# Antibody Fv variants against a Mucilaginibacter cold shock protein

The binder covers a patch of strands, short helical segments and loops on a CspA-family cold shock protein from Mucilaginibacter. This surface mixes aromatic rings and a methionine with acidic side chains and a run of serines. The binder is an antibody Fv, made of a heavy (VH) and a light (VL) variable domain.

Target sequence: MATSQNQKAYVTDMERDLTFFGSVKSLTEHNGILTICMSEAAVYEYSSSNYLYQEVEISFSRPKSVIHIEEA

Starting design: VH: QVQLVQSGAEVKKPGASVKVSCKASGYTSTSRYMNWVRQAPRQGLEWMGMINLYSDNTRYAQKFKDRVTMTRDTSTSTVYMELSSLRSEDTAVYYCARLEWLPGGAFAFDYWGQGTLVTVSS VL: DIVMTQTPLSLSVTPGQPASISCRSSESLVNFFGKNSLYWYLHKPGQPPQLLIYLASNRYSGVPDRFSGSGSGTDFTLKISRVEAEDVGVYYCMQNKQFPFTFGGGTKVEIK

Backbone model:
């Protein structure tokens, strides 16, 4: 599923136990690595829904195998 | 067909340890968390802890923290829960349960093992 | 720890009649997303528990529409519009808003 620019999404990094909830600015995949840029992302501990902090903008690259994405 | 198959029933004396296994079969799990929940006779369900199957990080309920160890063997798709210093109150059916994501950012136990009865008696 | 209190402890229901089960939490279950981290499970005799309702009101895949969940904050209800023989078992609410995850004490549903 492709995520539209500015679409709100839950992006969960299962290895780090973190969920990012915010607007997806870009999402690209190369050689099994997702590169994701988000704005206004709330960050929480996924397994407990415990809020941690908020990022105005964040960009990260992670193996697709550890990432789960759900559009809001 | 999704299955979590647990090891057989055990009878233990107080002070011993028990190690219960939970093997995933019939699918490759997309979740990276396995949980253990127990039910003592005539009691409700009690969460014991979880293991992150990607990182091996664990989180235990405070009640069990000093006596429980959860591990996994990736080559056999098997997770283990070991409970030490057993007491009679540890007599229970022990379940493994898969924690899996659901819509709306939810995370829930969607599949459970069949349960393993552990009896602790002198 | 969040204490989950279920009422009643047991129900004896004529087939085809409705059933209603209450679950009350000692703290709000509204998570940071604004969702109620409340789940309903059914533990049928001789089977492992099965998920019925997630986030207070959403039916899990394959769950009949006679099951419905409602409520918010600290007060939640599971309703079965017409109880059938296959609905016999113990119903549990559960929260995963915070560790440790905790369950209600259970409500046994029987057919009379």
């Amino acid at each position: 599923m492709a995520t539209s620019q500015n679409q709100k999404a839950y992006v969960t990094d299962m290895e780090r136990d973190l969920t990012f909830f915010g607007s997806v600015k870009s999402l690209t995949e190369h050689n099994g690595i997702l590169t994701i840029c988000m704005s206004e992302a709330a960050v929480y501990e996924y397994s407990s829904s415990n809020y941690l902090y908020q990022e105005v903008e964040i960009s990260f690259s992670r193996p697709k195998s550890v990432i789960h994405i759900e559009e809001a | 067909q999704v299955q979590l198959v647990q090891s057989g029933a055990e009878v233990k004396k107080p002070g011993a340890s028990v190690k219960v296994s939970c093997k995933a079969s019939g699918y490759t799990s997309t979740s990276r968390y396995m949980n253990w929940v127990r039910q003592a006779p005539r009691q409700g369900l009690e969460w014991m802890g979880m293991i992150n199957l990607y990182s091996d990080n664990t989180r235990y309920a405070q009640k069990f923290k000093d006596r429980v160890t959860m591990t996994r063997d990736t080559s056999t798709s098997t997770v283990y829960m070991e409970l030490s210093s057993l007491r009679s109150e540890d007599t229970a059916v022990y379940y493994c349960a898969r924690l899996e994501w659901l819509p709306g950012g939810a995370f829930a136990f969607d599949y459970w093992g069949q349960g393993t009865l552990v009896t602790v008696s002198s | 720890d969040i204490v989950m209190t279920q009422t009643p402890l047991s129900l004896s229901v004529t087939p085809g009649q409705p059933a209603s089960i209450s679950c009350r939490s000692s703290e709000s279950l509204v998570n940071f997303f604004g969702k109620n981290s409340l789940y309903w499970y059914l533990h049928k005799p001789g089977q492992p528990p099965q998920l019925l309702i997630y986030l207070a009101s959403n039916r899990y895949s394959g769950v009949p529409d006679r099951f419905s969940g409602s409520g918010s904050g600290t007060d939640f209800t599971l309703k079965i519009s017409r109880v059938e023989a296959e609905d016999v078992g113990v119903y549990y609410c559960m929260q995963n808003k915070q560790f440790p995850f905790t369950f209600g004490g259970g409500t046994k549903v029987e057919i009379k």

All structures, and all verdicts on whether binding rises, falls or holds, are computed rather than measured. Numbering is sequential along each chain and follows no antibody scheme. Binder residues are marked VH or VL, and all others belong to the target. Each variant is built on and compared with the template, meaning the best design so far.

## Variants

1. VH R59L replaces a CDR-H2 arginine that forms a salt bridge with target E45. With this substitution, binding would probably be compromised, so the starting design stays the template. The variant has no reliable modelled pose, but leucine cannot pair with a carboxylate, and the lost salt bridge is the likely cost.

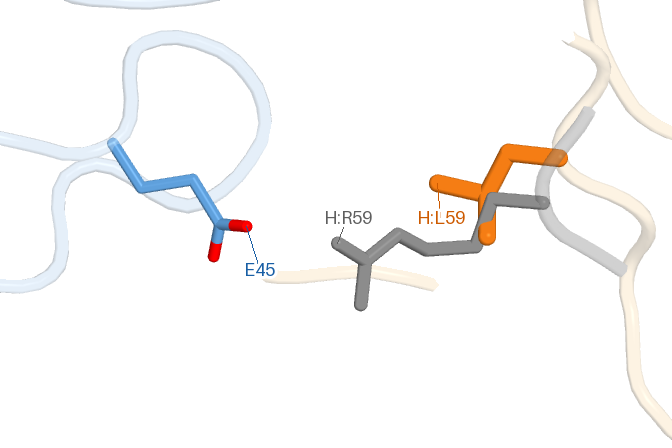
VH R59L beside target E45, with the old side chain in gray, the new one in orange and the target in blue. Here and below, any dashes link polar atoms that lie close in one sampled model; a bond that most other predictions lack is treated as absent in the text.

2. VH N52H changes a CDR-H2 asparagine that hydrogen-bonds to the backbone of target M14. Predicted binding comes out weaker than for the template. The variant cannot be placed with confidence. A bond to the backbone demands precise geometry, which the larger histidine ring may fail to reproduce.

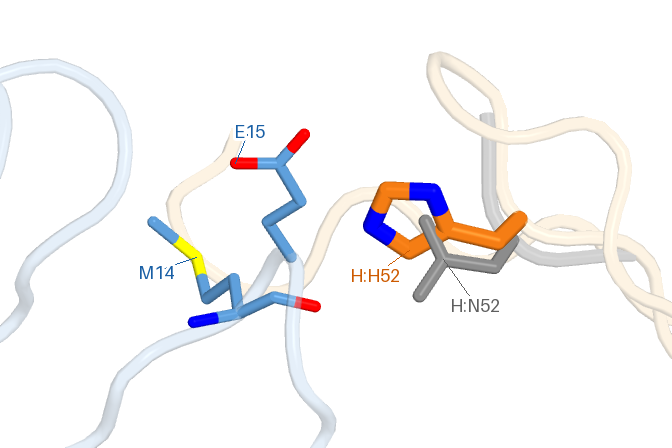
VH N52H, laid onto the template's pose, with target M14 and E15.

3. VH Y54N exchanges a CDR-H2 tyrosine that rests against target E15 and V66. Of the two designs, the better predicted binder is the template. The new contacts are uncertain, though a short, polar asparagine probably cannot cover the valine and the glutamate's carbon chain as the ring does.

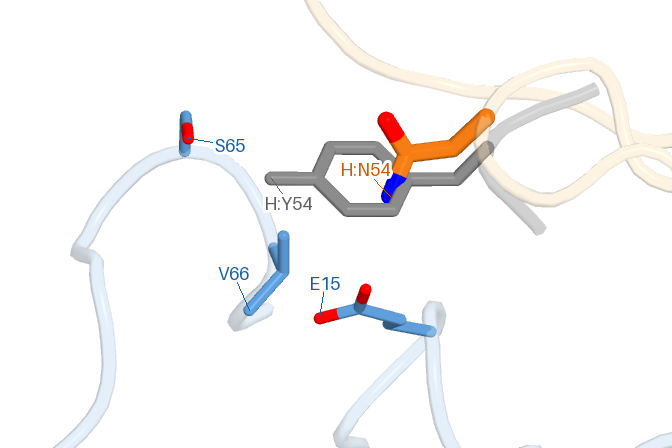
VH Y54N, overlaid on the template's pose, with target E15, S65 and V66.

4. VH F107Y adds a hydroxyl to a CDR-H3 ring that lies against target Y46 and S47. It makes no real difference to predicted binding, and the template is retained. Tyrosine keeps both contacts and adds a hydrogen bond to the backbone of Y46. That bond may only repay the cost of taking the hydroxyl out of water.

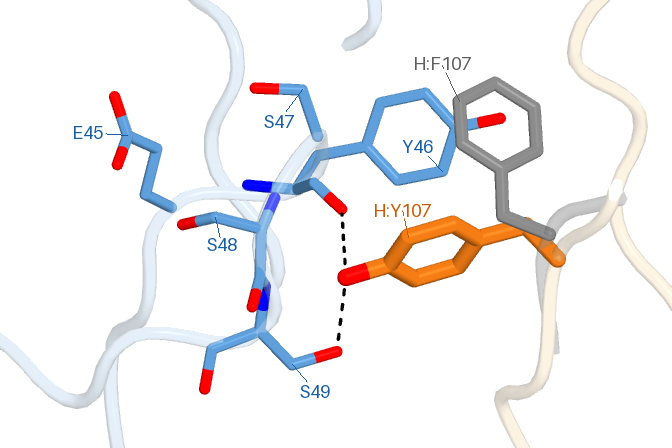
VH F107Y with target E45, Y46, S47, S48 and S49.

5. VL N31D puts a negative charge on a CDR-L1 residue that only grazes target S49. The variant is predicted to perform worse than the template. It has no dependable pose, and so faint a contact explains little. One possibility is that another carboxylate is unwelcome near an already acidic target.

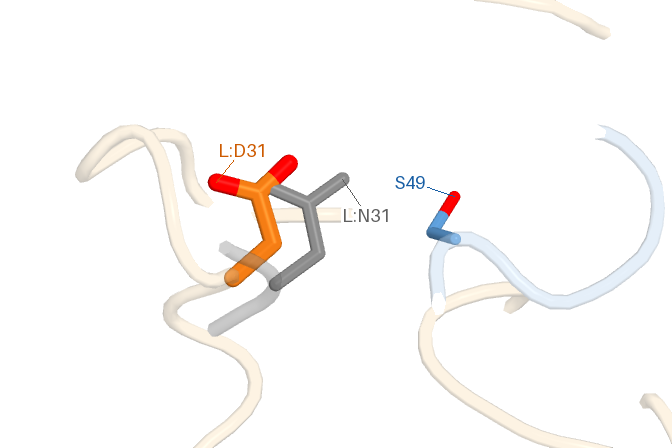
VL N31D beside target S49.

6. VH P103K replaces a CDR-H3 proline in marginal contact with target E70. The variant keeps its predicted affinity and is not carried forward. Lysine is just as marginal and forms no salt bridge, a reminder that opposite charges placed near each other do not necessarily pair.

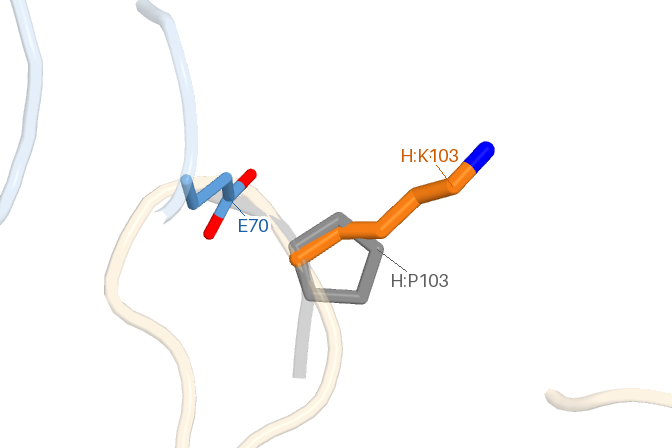
VH P103K beside target E70.

7. VH Y33W enlarges a CDR-H1 tyrosine that hydrogen-bonds to target D17 and the M14 backbone while packing against D17 and Y46. Binding would probably be unaffected, so the template stands. Tryptophan keeps the D17 interactions, loses the M14 bond and touches S47 in place of Y46, which VH R32 now contacts. These gains and losses appear to cancel.

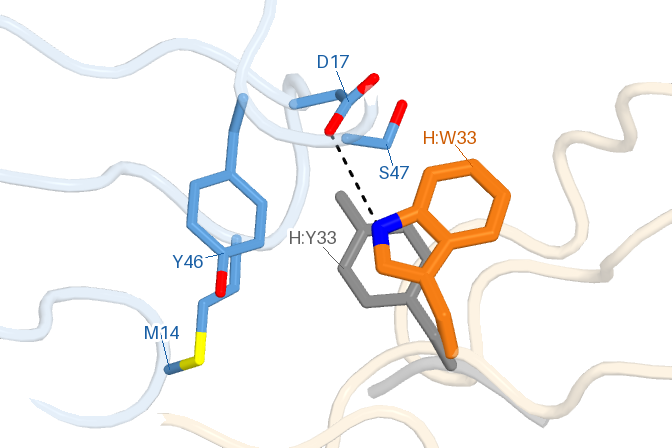
VH Y33W with target M14, D17, Y46 and S47.

8. VH G105L adds a side chain to a CDR-H3 glycine whose backbone hydrogen-bonds to target E70. Computed binding comes out weaker than for the template. No trustworthy pose shows why, but the loop may need the small size or backbone freedom of glycine here.

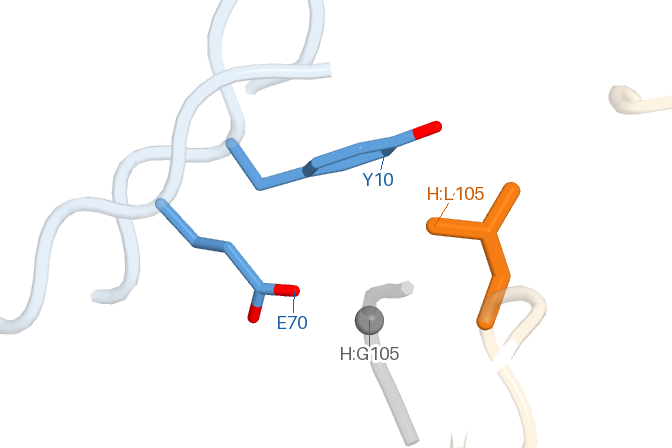
VH G105L with target Y10 and E70.

9. VH F107R puts a long, charged side chain in place of the ring lying against target Y46 and S47. The better predicted binder of the pair is the variant, by a wide margin, and it becomes the template. Arginine runs along target Y46 through S49, hydrogen-bonding to S49 and to the backbones of Y46 and S47. VH Y33 also gains packing against M14. The likely advantage is the guanidinium group, which can donate hydrogen bonds to several oxygens at once, unlike phenylalanine or tyrosine.

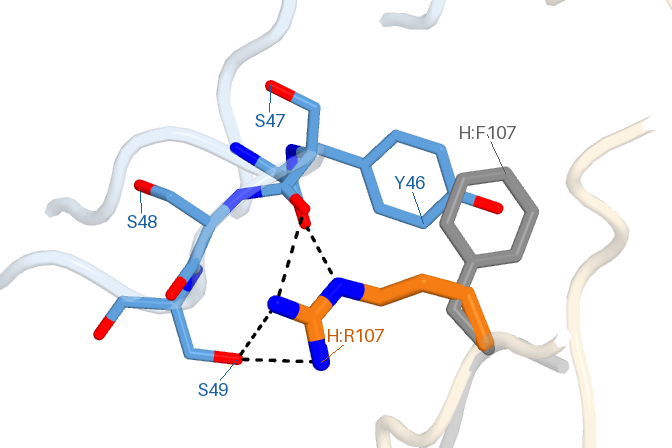
VH F107R with target Y46, S47, S48 and S49.

10. VH G105L, now made in the template carrying VH R107, again replaces the glycine bonded to target E70. It hurts predicted binding and is dropped. Leucine keeps the backbone bond and reaches target Y10, but VH Y33 loses contact with S47, and VL F32 with A42. Making room for the side chain seems to disturb other parts of the interface.

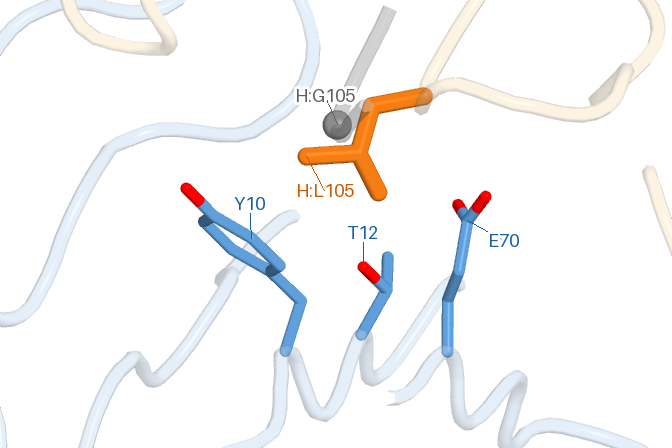
VH G105L with target Y10, T12 and E70.

11. VH Y54W enlarges the ring that, in this template, covers target M14, E15 and V66. In the prediction, the variant performs worse than the template. Tryptophan touches the same residues, while VH Y33 loses its packing against M14 and S47. Since asparagine also fares worse, the site appears to suit a side chain of about tyrosine's size.

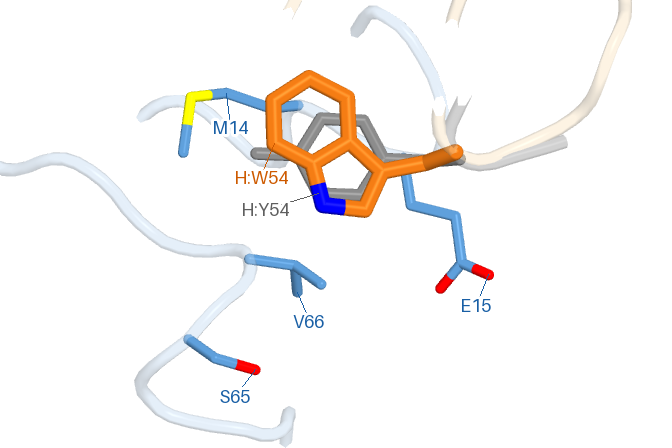
VH Y54W with target M14, E15, S65 and V66.

12. VH R32P replaces a CDR-H1 arginine that touches target M14 in the starting design but has no stable contact in the current template. The variant gains a great deal of predicted affinity and becomes the template. Proline sits against target M14 and Y46, and VH W101 gains contact with M14. In exchange, VH Y33 gives up its hydrogen bond and packing with M14, and VH M50 leaves S47. A compact, nonpolar ring probably suits the methionine and tyrosine better than a mobile, charged chain, and it may also stiffen the loop.

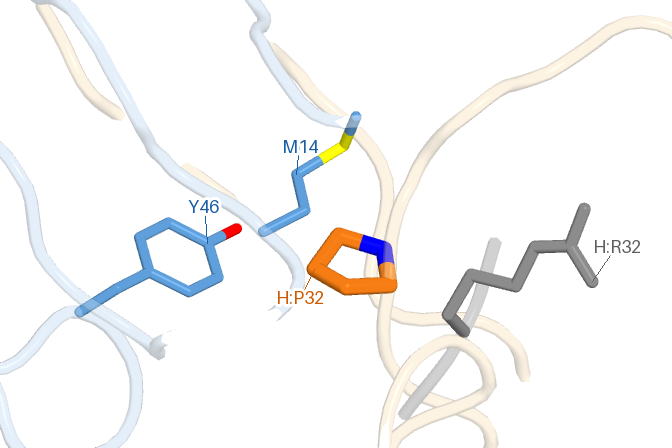
VH R32P with target M14 and Y46.

13. VH W101F + VH L102N alters neighbouring CDR-H3 residues: the tryptophan packs against target T12, M14, Y46 and H68, while the leucine only brushes E70. Binding would probably be improved, and both substitutions enter the template. Phenylalanine keeps the same partners, asparagine stays at the fringe of E70, and VH T30 loses its packing against M14. The smaller ring may fit more easily, or a polar residue may suit the edge of the site. The contacts do not settle this, and neither substitution is tested alone.

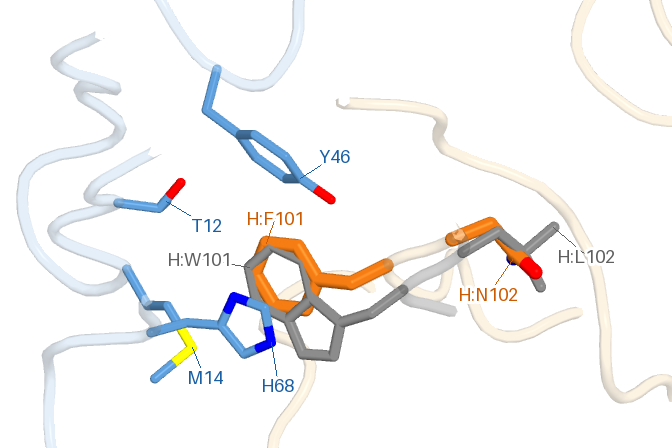
VH W101F + VH L102N with target T12, M14, Y46 and H68.

14. VH R107Y replaces the arginine that lies on target Y46 and hydrogen-bonds to S49 and the backbones of Y46 and S47. Predicted binding comes out far weaker than for the template. Tyrosine retains only the bond to S47. In addition, VH F101 loses M14, and VH G104 and VH G105 lose their backbone bonds to E70. This suggests that the arginine both grips the target and holds the rest of CDR-H3 in position.

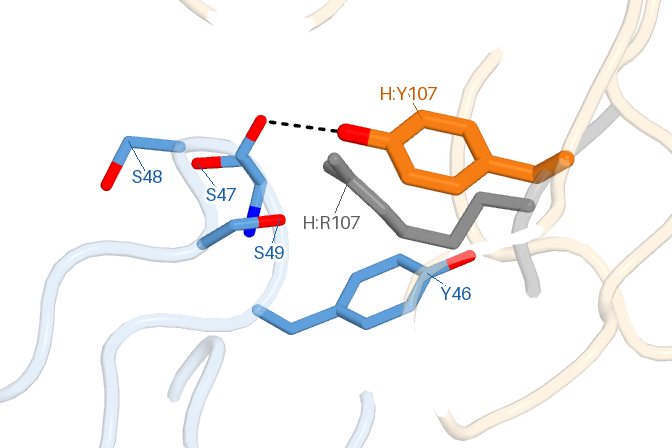
VH R107Y with target Y46, S47, S48 and S49.

15. VL K35R swaps one positive residue for another at a CDR-L1 position just within reach of target Y10. Neither design is the better predicted binder, so the template is kept. Arginine makes no lasting contact with the target, consistent with a conservative change at the rim of the interface.

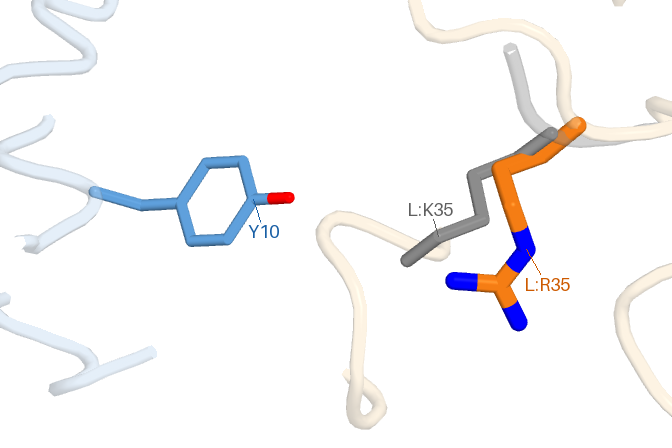
VL K35R beside target Y10.

16. VH T30S removes a methyl group from a CDR-H1 threonine that only skims target M14. It lowers predicted binding and is not kept. Serine actually packs against M14, so the contacts do not explain the result. The branched threonine may help to shape the loop.

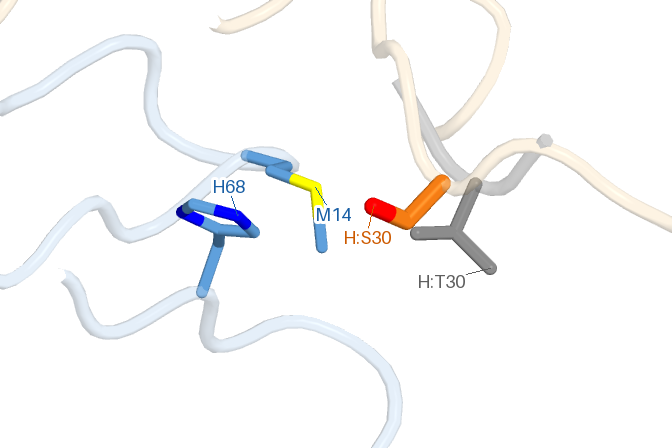
VH T30S with target M14 and H68.

17. VH Y54L + VH R107H changes both the tyrosine covering target M14, E15 and V66 and the arginine bonded to Y46, S47 and S49. The variant is predicted to perform far worse than the template. Leucine keeps the tyrosine's partners, whereas histidine packs and bonds only with Y46. The pose shifts: VL F32 gains target Y10, T19 and Y44, but VH P32 loses Y46, VH Y33 loses its packing against D17, and VH G105 loses its bond to E70. Loss of the arginine's network is a plausible cause, given variant 14, although leucine may share the blame.

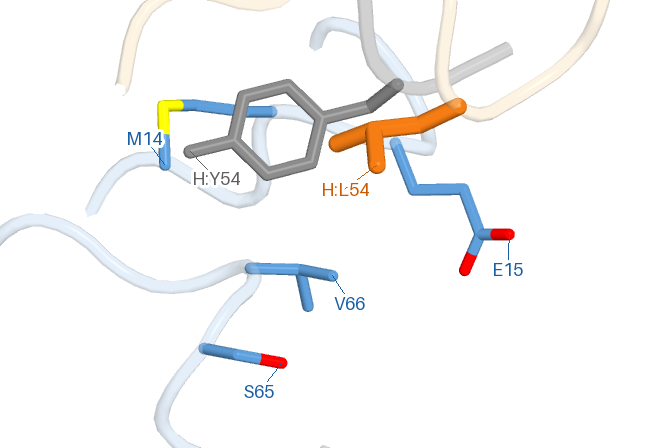
VH Y54L with target M14, E15, S65 and V66.

18. VH P103Y + VL F99Q replaces the proline at the fringe of target E70 and a CDR-L3 phenylalanine resting on S47 and S48. The variant loses much of its predicted affinity, and the template stands. Tyrosine hardly reaches E70 and glutamine only grazes S47. Elsewhere, VH R59 gains a salt bridge with D17 and VL F32 gains contact with Y44. Losing the ring over the serines is the likelier cause, since VH position 103 tolerates lysine, but the two effects are not separated.

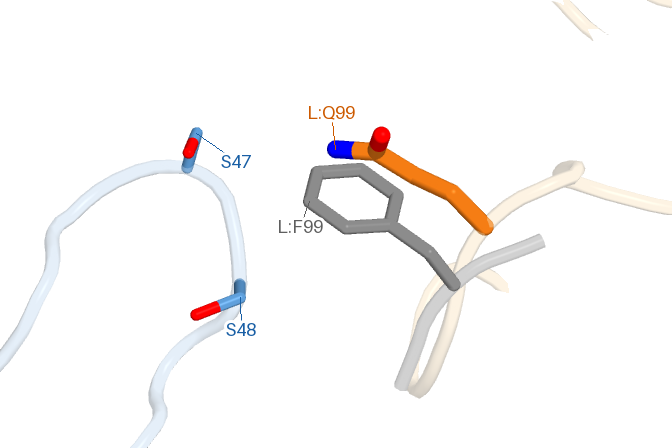
VL F99Q with target S47 and S48.

## Final design

The best design is variant 13, which is predicted to bind far better than the starting design. It carries VH R32P + VH W101F + VH L102N + VH F107R, with VL unchanged.

Final sequence: VH: QVQLVQSGAEVKKPGASVKVSCKASGYTSTSPYMNWVRQAPRQGLEWMGMINLYSDNTRYAQKFKDRVTMTRDTSTSTVYMELSSLRSEDTAVYYCARLEFNPGGARAFDYWGQGTLVTVSS VL: DIVMTQTPLSLSVTPGQPASISCRSSESLVNFFGKNSLYWYLHKPGQPPQLLIYLASNRYSGVPDRFSGSGSGTDFTLKISRVEAEDVGVYYCMQNKQFPFTFGGGTKVEIK

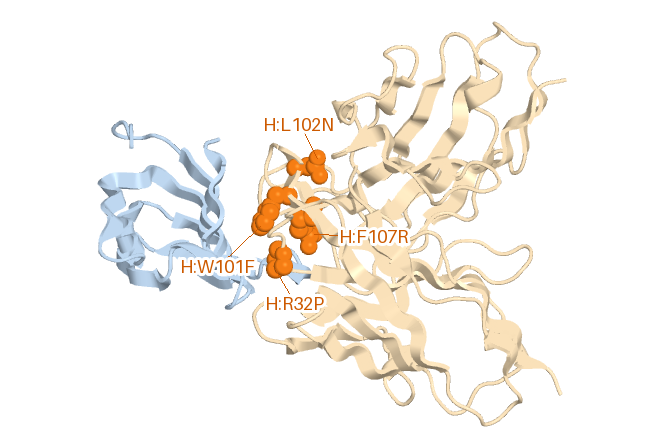
The whole final complex, with the target in pale blue, the binder in pale orange and the side chains that differ from the start as orange spheres.

## What this target wants from a binder

The predictions favor a long hydrogen-bond donor facing target Y46 through S49. Arginine at VH 107 fills this role far better than phenylalanine or tyrosine. Around target M14 and Y46 they favor compact, nonpolar rings: proline at VH 32, and phenylalanine at VH 101, the latter assessed only together with asparagine at VH 102.

They also favor keeping the supporting contacts. In CDR-H2, these are asparagine at VH 52 for the M14 backbone, tyrosine at VH 54 over M14, E15 and V66, and arginine at VH 59 opposite E45. VH 33 can be tyrosine or tryptophan, both of which bond to target D17. The backbones of VH G104 and VH G105 hold target E70. VL F99 covers S47 and S48 and is probably worth keeping, while VL F32 and VL F33, which are never varied, lie on a largely aromatic patch of the target.

The predictions disfavor bulk at VH 105, a much smaller or larger side chain at VH 54, aspartate at VL 31 and serine at VH 30. Changes at the rim, such as VH P103K and VL K35R, offer no expected gain. A new contact alone is a poor guide, because several variants add one and still rank no higher, so each substitution is best judged by its modelled effect on the whole interface.